# Engineering an antibody Fv against a CatB-related O-acetyltransferase

The starting design is an antibody Fv that sits against a helix and neighbouring residues of a CatB-related O-acetyltransferase from Nitrospira sp.

Target sequence: MYIEEGLIAGDYVYIGPYSQLSPQVHIGHYSSLSAHVAVVGRDHYCDTPGTPIVFSGRPPSCVTRIGADVLVGHGAILLRGITIGNGAIVGAGAVVTKDVPPYAIVGGVPARVLRYRFNEQEHAIHEAMLAEPTRRGTHPGRPR

Starting design: VH: EVQLQQSGTVLARPGASVKMSCEASGYTYDHVSIHWVKQRPGQGLEWIGAIDLEDGKTSYIQKFKGKAKLTAVTSTTSVYMELSSLTNEDSAVYYCTLREHLTGYTYWGQGTLVTVSA VL: EIVLTQSPVTLSVTPGDSVSLSCRASRDIGLLLHWFQQTSHESPRLLIKYAKVRISGIPSRFSGSGSGTDFTLSINSVETEDFGMYFCQQSDDKVHTFGGGTKLEIK

A model of the two together, with the target as the first chain:
Amino acid sequence: MYIEEGLIAGDYVYIGPYSQLSPQVHIGHYSSLSAHVAVVGRDHYCDTPGTPIVFSGRPPSCVTRIGADVLVGHGAILLRGITIGNGAIVGAGAVVTKDVPPYAIVGGVPARVLRYRFNEQEHAIHEAMLAEPTRRGTHPGRPR
Amino acid sequence: EVQLQQSGTVLARPGASVKMSCEASGYTYDHVSIHWVKQRPGQGLEWIGAIDLEDGKTSYIQKFKGKAKLTAVTSTTSVYMELSSLTNEDSAVYYCTLREHLTGYTYWGQGTLVTVSA
Amino acid sequence: EIVLTQSPVTLSVTPGDSVSLSCRASRDIGLLLHWFQQTSHESPRLLIKYAKVRISGIPSRFSGSGSGTDFTLSINSVETEDFGMYFCQQSDDKVHTFGGGTKLEIK
Repeated sequence: MYIEEGLIAGDYVYIGPYSQLSPQVHIGHYSSLSAHVAVVGRDHYCDTPGTPIVFSGRPPSCVTRIGADVLVGHGAILLRGITIGNGAIVGAGAVVTKDVPPYAIVGGVPARVLRYRFNEQEHAIHEAMLAEPTRRGTHPGRPR
Repeated sequence: EVQLQQSGTVLARPGASVKMSCEASGYTYDHVSIHWVKQRPGQGLEWIGAIDLEDGKTSYIQKFKGKAKLTAVTSTTSVYMELSSLTNEDSAVYYCTLREHLTGYTYWGQGTLVTVSA
Repeated sequence: EIVLTQSPVTLSVTPGDSVSLSCRASRDIGLLLHWFQQTSHESPRLLIKYAKVRISGIPSRFSGSGSGTDFTLSINSVETEDFGMYFCQQSDDKVHTFGGGTKLEIK
């Protein structure tokens, strides 16, 4: 596991082994990153004609935001600086280059929305739960 | 940041029609709708209708069916409401609002004042 | 069409009092009820979504409760900036009706 500076994690956050997180990753309550998840990219400007990437300077530090109750699947790659909305699910091996809407299930390379978790009443129930103080549940344990 | 900019004050005569605009910016495009709300002076809020920006479907409260018509321009984020057969009862402020379906957030425009007088 | 009945129509209070505003729906709408504030100057603003979820930036003296048909907006220790109109709205139908409103006014 390789976690750089500025990690802020909520309650009951899990970060799987061999995951690699760039600086300034914020993770909301209940969220799980599976094994081999990477938050990477945005290391250099690359839009100056006549200037090699290595000499183009670095963008300002940016925050990668992962909401509450997010599941990031095994081997997923997240572009630094994106926002993953509350309740989203990132499929295994997905390459996420853009913000993910709340409660979206995304997959593929590049990742796209496949469907949503809930209908409107179910969204309301889940949003109300997320607004409450965090509470312990029964963790299922590691797969065998 | 979500912002809604509405068109300016309208002075109209009875029997005429008026078309007002609402331009939305700063929102996540996928799952939003624009809703219109009427408020007469000193009175409460009255929901008129909505247009879903994803699929263009409209819905109206029965009182405004045939009275209000909502349209959207697919190449921009502009929504229009046309009110027909104006009477003094139509003198009000008309708000547009943007509702985010996935999160339940609602944002309000500044309102358009419509005054109908002979 | 879903009817929302707000009560009382008017509340006259002094700053520092705590109040409760009622909204009753004509049928079960689950949690799909939202509260808006309109002070003397302009567009309403969202206070509470989904019956209970306070919007970021809204003071903690505001809270929402209820589900189904009966909903309450509570204001603990009213401040002078809180006077104005309060509306509930439901989103359980394609037609998103409002309640008639409650006016919160100084004494």

Heavy and light chain residues carry the prefixes H: and L:, and target residues have none. Numbering is sequential along each chain. Every structure and effect on binding is a computational prediction, not a measurement.

The light chain covers the helix. L:L32 rests on E120 and Q121, L:L31 on A124 and I125, L:Y50 on A124 and E127, and L:V53 on A128 and A131. Hydrogen bonds join L:S91 to E120 and both L:I29 and L:D92 to Q121, while L:K49 forms a salt bridge with E127. In CDR-H3, H:R99 pairs with E120, H:L102 meets the strand residue Y116, and H:T103 touches P102 in a target loop. This design is the first baseline, and a variant replaces the baseline only by outperforming it.

1. The first variant combines H:L102->I, L:G30->N, L:Y50->S and L:S91->H. In the baseline, the leucine lies against Y116, the glycine grazes Q121, the tyrosine covers A124 and E127, and the serine bonds to E120. Put simply, these mutations are predicted to make the binder stick far less tightly. The variant cannot be placed reliably, so its contacts are unknown. Removing an aromatic ring and crowding a small hydrogen-bonding site are plausible costs, but no single mutation can be blamed.

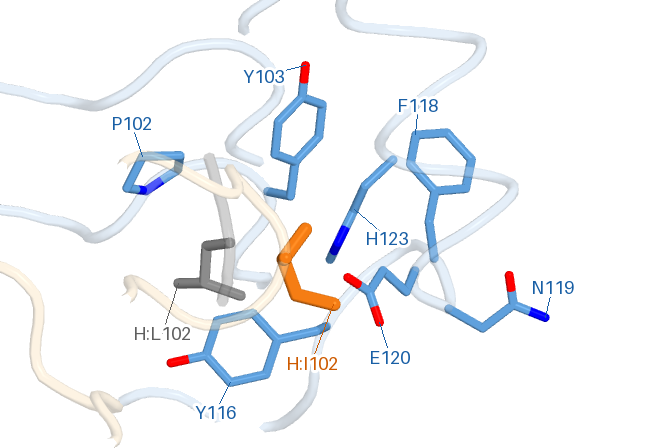
H:L102->I, with the variant laid onto the baseline pose, showing the old side chain in gray, the new in orange, and target residues including P102, Y116 and H123 in blue. The close-ups each come from a single predicted structure, whose polar contacts are dashed; the discussion ignores those that don't recur across predictions.

2. The mutation L:I29->T changes a CDR-L1 residue that makes a backbone hydrogen bond to Q121. As a result, predicted affinity is neither gained nor lost, and the baseline stands. Threonine keeps the same bond, probably because a main-chain interaction depends little on which of these two branched side chains is present.

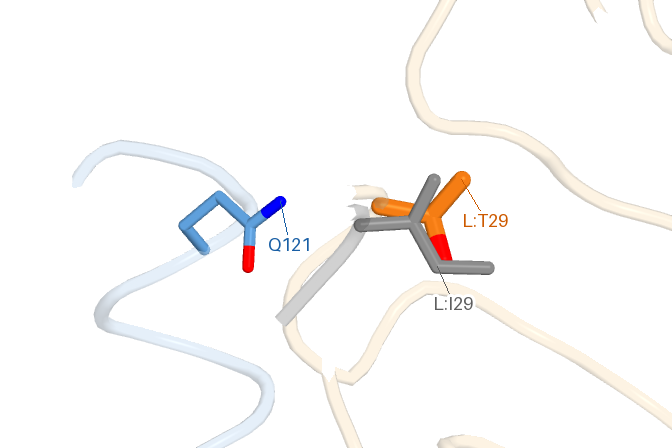
L:I29->T beside target residue Q121.

3. The mutation L:L32->I moves the branch point of the side chain resting on E120 and Q121. When you put it into the binder, computed affinity holds, so the baseline keeps leucine. Isoleucine meets both residues, suggesting that either isomer fills the space. Elsewhere, H:Y29 and H:D30 reach Y116 and H:L102 reaches N119, while L:Y50 leaves E127 and L:V53 leaves A131, with no apparent net effect.

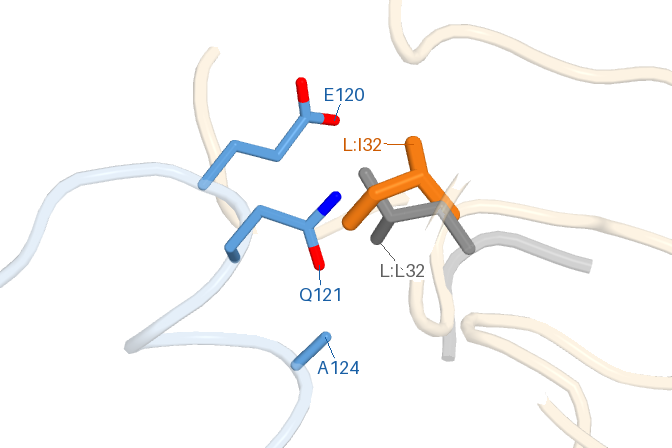
L:L32->I with target residues E120, Q121 and A124.

4. In CDR-L3, L:D93->N removes the charge from a residue that has no consistent contact with the target. The binder is expected to stick just as before, and the baseline is unchanged. Asparagine also finds no partner, so this charge seems to matter little.

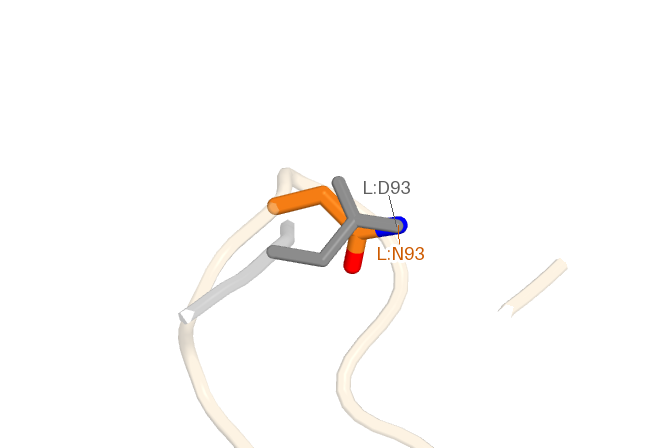
L:D93->N, with no target residue near enough to show.

5. The mutation H:L102->F puts an aromatic ring where leucine meets Y116. As a result, modelled affinity is neither gained nor lost. Phenylalanine retains Y116 and adds both packing and a backbone hydrogen bond with H123. The site appears to accommodate the ring, but additional contacts need not bring a net benefit, and leucine stays.

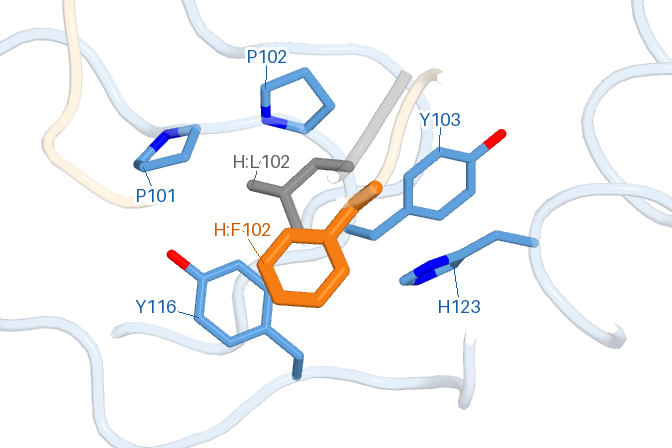
H:L102->F among target residues P101, P102, Y103, Y116 and H123.

6. The mutation L:G30->E adds an acidic side chain where glycine only brushes Q121. When you put it into the binder, predicted affinity falls, and the variant is set aside. Glutamate lies against Q121, and among other shifts L:Y50 trades its contact with E127 for a hydrogen bond to E120. A negative charge may be unwelcome near a helix bearing E120 and E127, or CDR-L1 may need the backbone freedom of glycine.

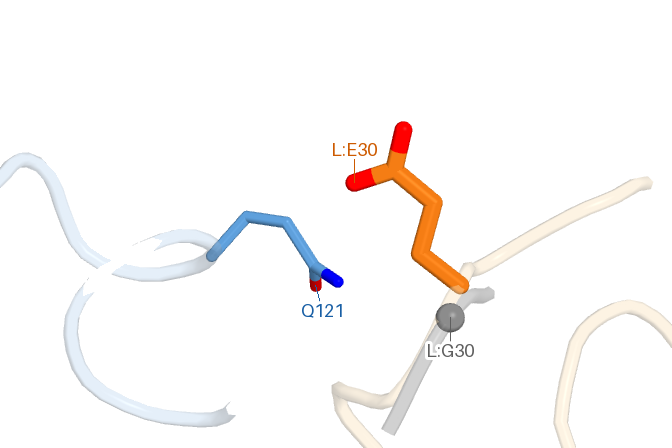
L:G30->E next to target residue Q121.

7. The mutation L:L31->Q replaces the leucine covering A124 and I125 with a polar amide. Put simply, it makes the modelled binder stick less tightly, so leucine is retained. Glutamine makes a backbone hydrogen bond to Q121 but gives up both nonpolar contacts, which is the likely cost. The contacts of L:Y50 with E127 and L:V53 with A131 also disappear, although variant 3 loses them without penalty.

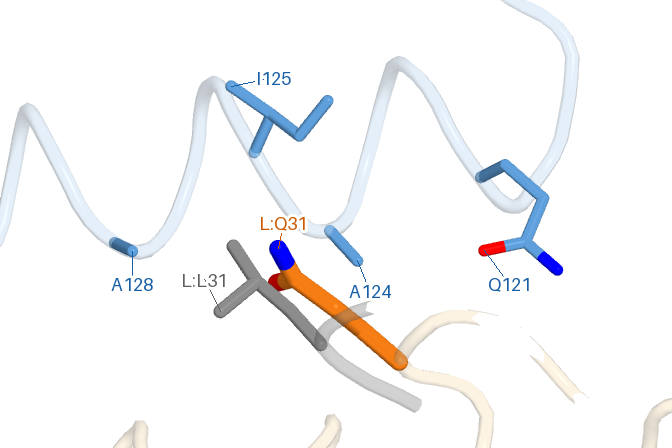
L:L31->Q with target residues Q121, A124, I125 and A128.

8. In CDR-H3, H:G104->A adds a methyl group to a residue with no lasting target contact. As a result, predicted affinity is gained, and this variant becomes the baseline. Alanine does not engage the target either, but H:H101 now meets Y116, and H:L102 extends to E120 and H123. Because alanine permits fewer backbone conformations than glycine, it may steady the loop in a shape that presents its neighbours well.

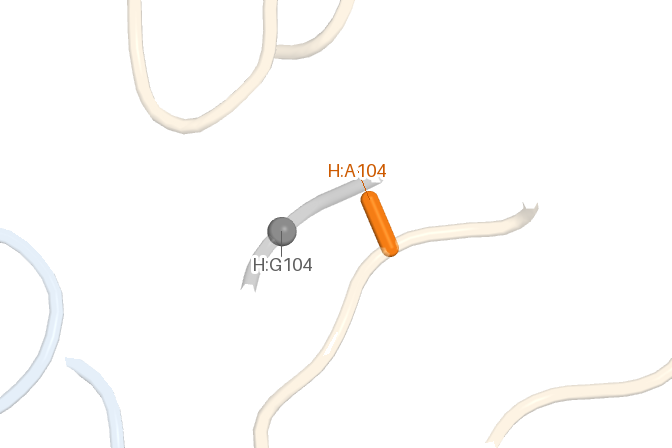
H:G104->A, with no target residue close enough to draw.

9. The mutation H:Y105->N shrinks the adjacent tyrosine, which has no regular partner on the target. When you put it into the new baseline, computed affinity falls, and the variant is not adopted. Asparagine likewise stays off the target, while H:H101 loses Y116, H:T103 picks up P102 and L:Y50 bonds to E120. The effect is presumably indirect, and these contacts do not clearly explain it.

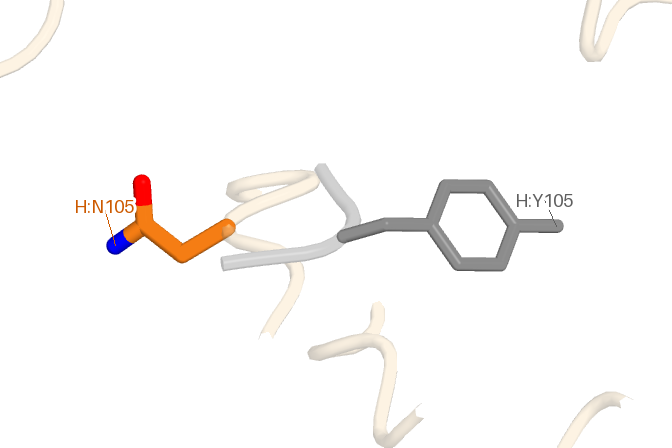
H:Y105->N, with the old binder laid onto the new pose and no target residue within drawing range.

10. This variant combines H:Y29->F, H:H31->Q, H:Y105->N and L:D93->N. Of the old residues, only H:Y29 consistently touches the target, at V100, P101 and P102. Put simply, the combination is predicted to make the binder stick more tightly, and all four mutations enter the baseline. H:F29 keeps those contacts and adds G85 and D99, H:Q31 meets P101, and neither asparagine engages the target. H:L102 and H:T103 settle against P102, and H:T103 also reaches E127, while H:H101 leaves Y116, H:L102 leaves E120 and L:L31 leaves I125. Without its hydroxyl, the ring at H:29 may fit the target loops more closely. Since H:Y105->N alone is unfavourable and L:D93->N alone is neutral, the two CDR-H1 mutations are plausible contributors, but neither is tested separately and the four may depend on one another.

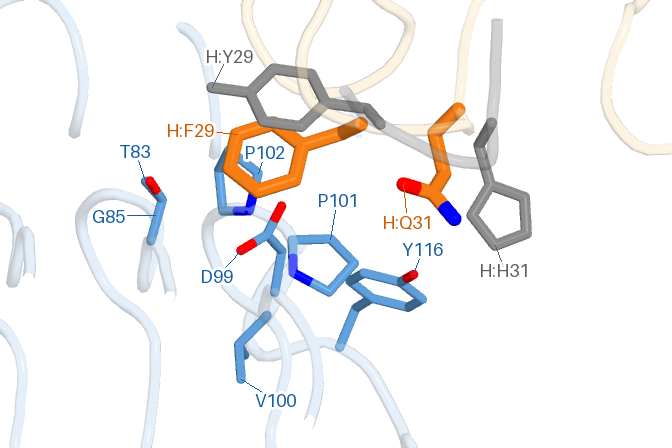
H:Y29->F and H:H31->Q, with the old binder laid onto the new pose, near target residues including T83, G85, D99, V100, P101 and P102.

11. The mutation H:H101->K replaces a histidine that now lacks a stable target contact. As a result, affinity is gained in the prediction, and lysine joins the baseline. It has no steady partner of its own, but neighbouring H:L102 acquires a backbone hydrogen bond to H123. A small loop adjustment or longer-range attraction to the acidic helix could be responsible. The bond alone is an uncertain explanation, since variant 5 forms it without benefit.

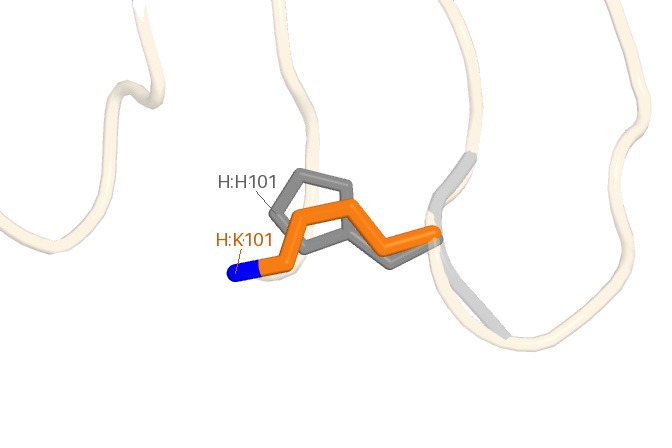
H:H101->K, with no target residue near enough to appear.

12. The mutation L:L32->T puts a smaller, polar residue in place of the leucine spanning E120 and Q121. When you put it into the binder, expected affinity falls, and the baseline stands. Threonine touches only E120. L:S91 regains a hydrogen bond to E120, but H:T28 loses T83 and H:F29 loses T83 and G85. Given that isoleucine is tolerated, this position seems to need nonpolar bulk, perhaps to seat the whole Fv.

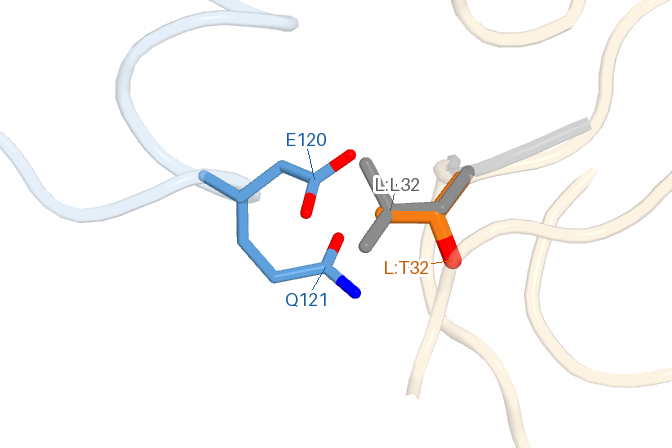
L:L32->T beside target residues E120 and Q121.

13. The mutation H:L102->W enlarges a leucine that now nestles among P102, Y116 and H123 and makes a backbone hydrogen bond to H123. Put simply, the binder is predicted to stick less tightly, so leucine remains. Tryptophan still touches Y116 and H123 but loses P102 and the hydrogen bond, and L:Y50 parts from H123. Although phenylalanine fits in the starting design, the double ring is probably too large for the site as now arranged.

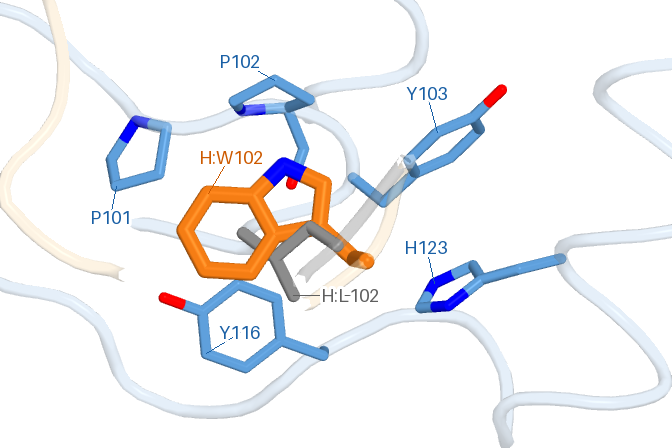
H:L102->W among target residues P101, P102, Y103, Y116 and H123.

14. This variant combines H:Q31->S, H:L102->T, H:T103->H and L:K52->L. In the baseline, the glutamine touches P101, the leucine contacts P102, Y116 and H123, the threonine spans P102 and E127, and the lysine skims A128. As a result of these mutations, much predicted affinity is lost, and the baseline is kept. H:S31 lets go of P101, H:T102 loses P102 and the bond to H123, and H:H103 loses E127. CDR-H1 also withdraws from T83 and G85. Light chain gains, including L:L52 against A128, do not compensate. Erosion of the heavy chain's contacts is the likely cause, although the individual effects cannot be separated.

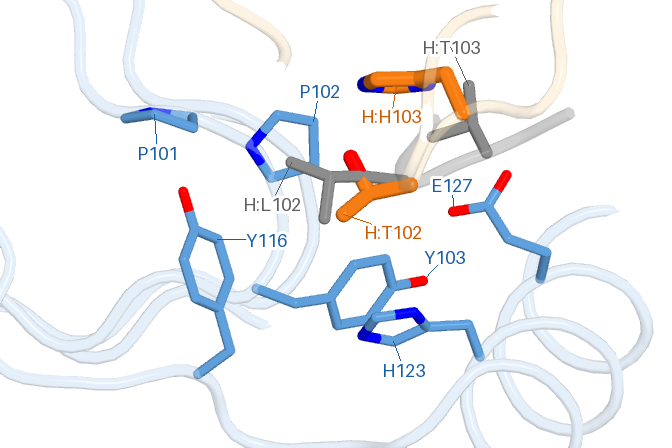
H:L102->T and H:T103->H with target residues including P102, Y116, H123 and E127.

The best design is variant 11, which carries H:Y29->F, H:H31->Q, H:H101->K, H:G104->A, H:Y105->N and L:D93->N. Its predicted binding is far better than that of the starting design, and its interface is modelled with confidence.

Final design: VH: EVQLQQSGTVLARPGASVKMSCEASGYTFDQVSIHWVKQRPGQGLEWIGAIDLEDGKTSYIQKFKGKAKLTAVTSTTSVYMELSSLTNEDSAVYYCTLREKLTANTYWGQGTLVTVSA VL: EIVLTQSPVTLSVTPGDSVSLSCRASRDIGLLLHWFQQTSHESPRLLIKYAKVRISGIPSRFSGSGSGTDFTLSINSVETEDFGMYFCQQSDNKVHTFGGGTKLEIK

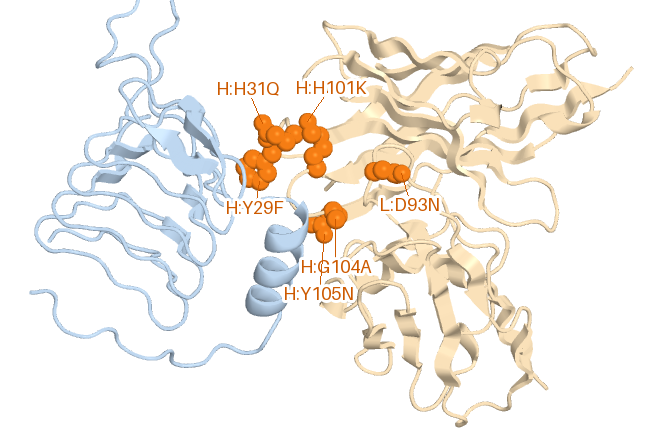
The final complex, with the target in pale blue, the binder in pale orange, and side chains that differ from the start as orange spheres.

Against this target, the predictions favour a binder that covers both the helix and the nearby loops. On the helix, they favour sizeable aliphatic side chains at L:31 and L:32, accompanied by backbone hydrogen bonds to Q121, packing from L:Y50 and L:V53, and the salt bridge from L:K49 to E127. On the loops, the best design spreads phenylalanine at H:29 across T83, G85 and D99 through P102, flanked by H:T28 and H:Q31. Between these patches, a medium-sized hydrophobic residue at H:102 fits P102, Y116 and H123, while H:T103 links P102 to E127. Alanine at H:104 and lysine at H:101 appear to help indirectly. The predictions argue against polar replacements at L:31 or L:32, glutamate at L:30, tryptophan at H:102, and changes that draw CDR-H1 away from the target loops.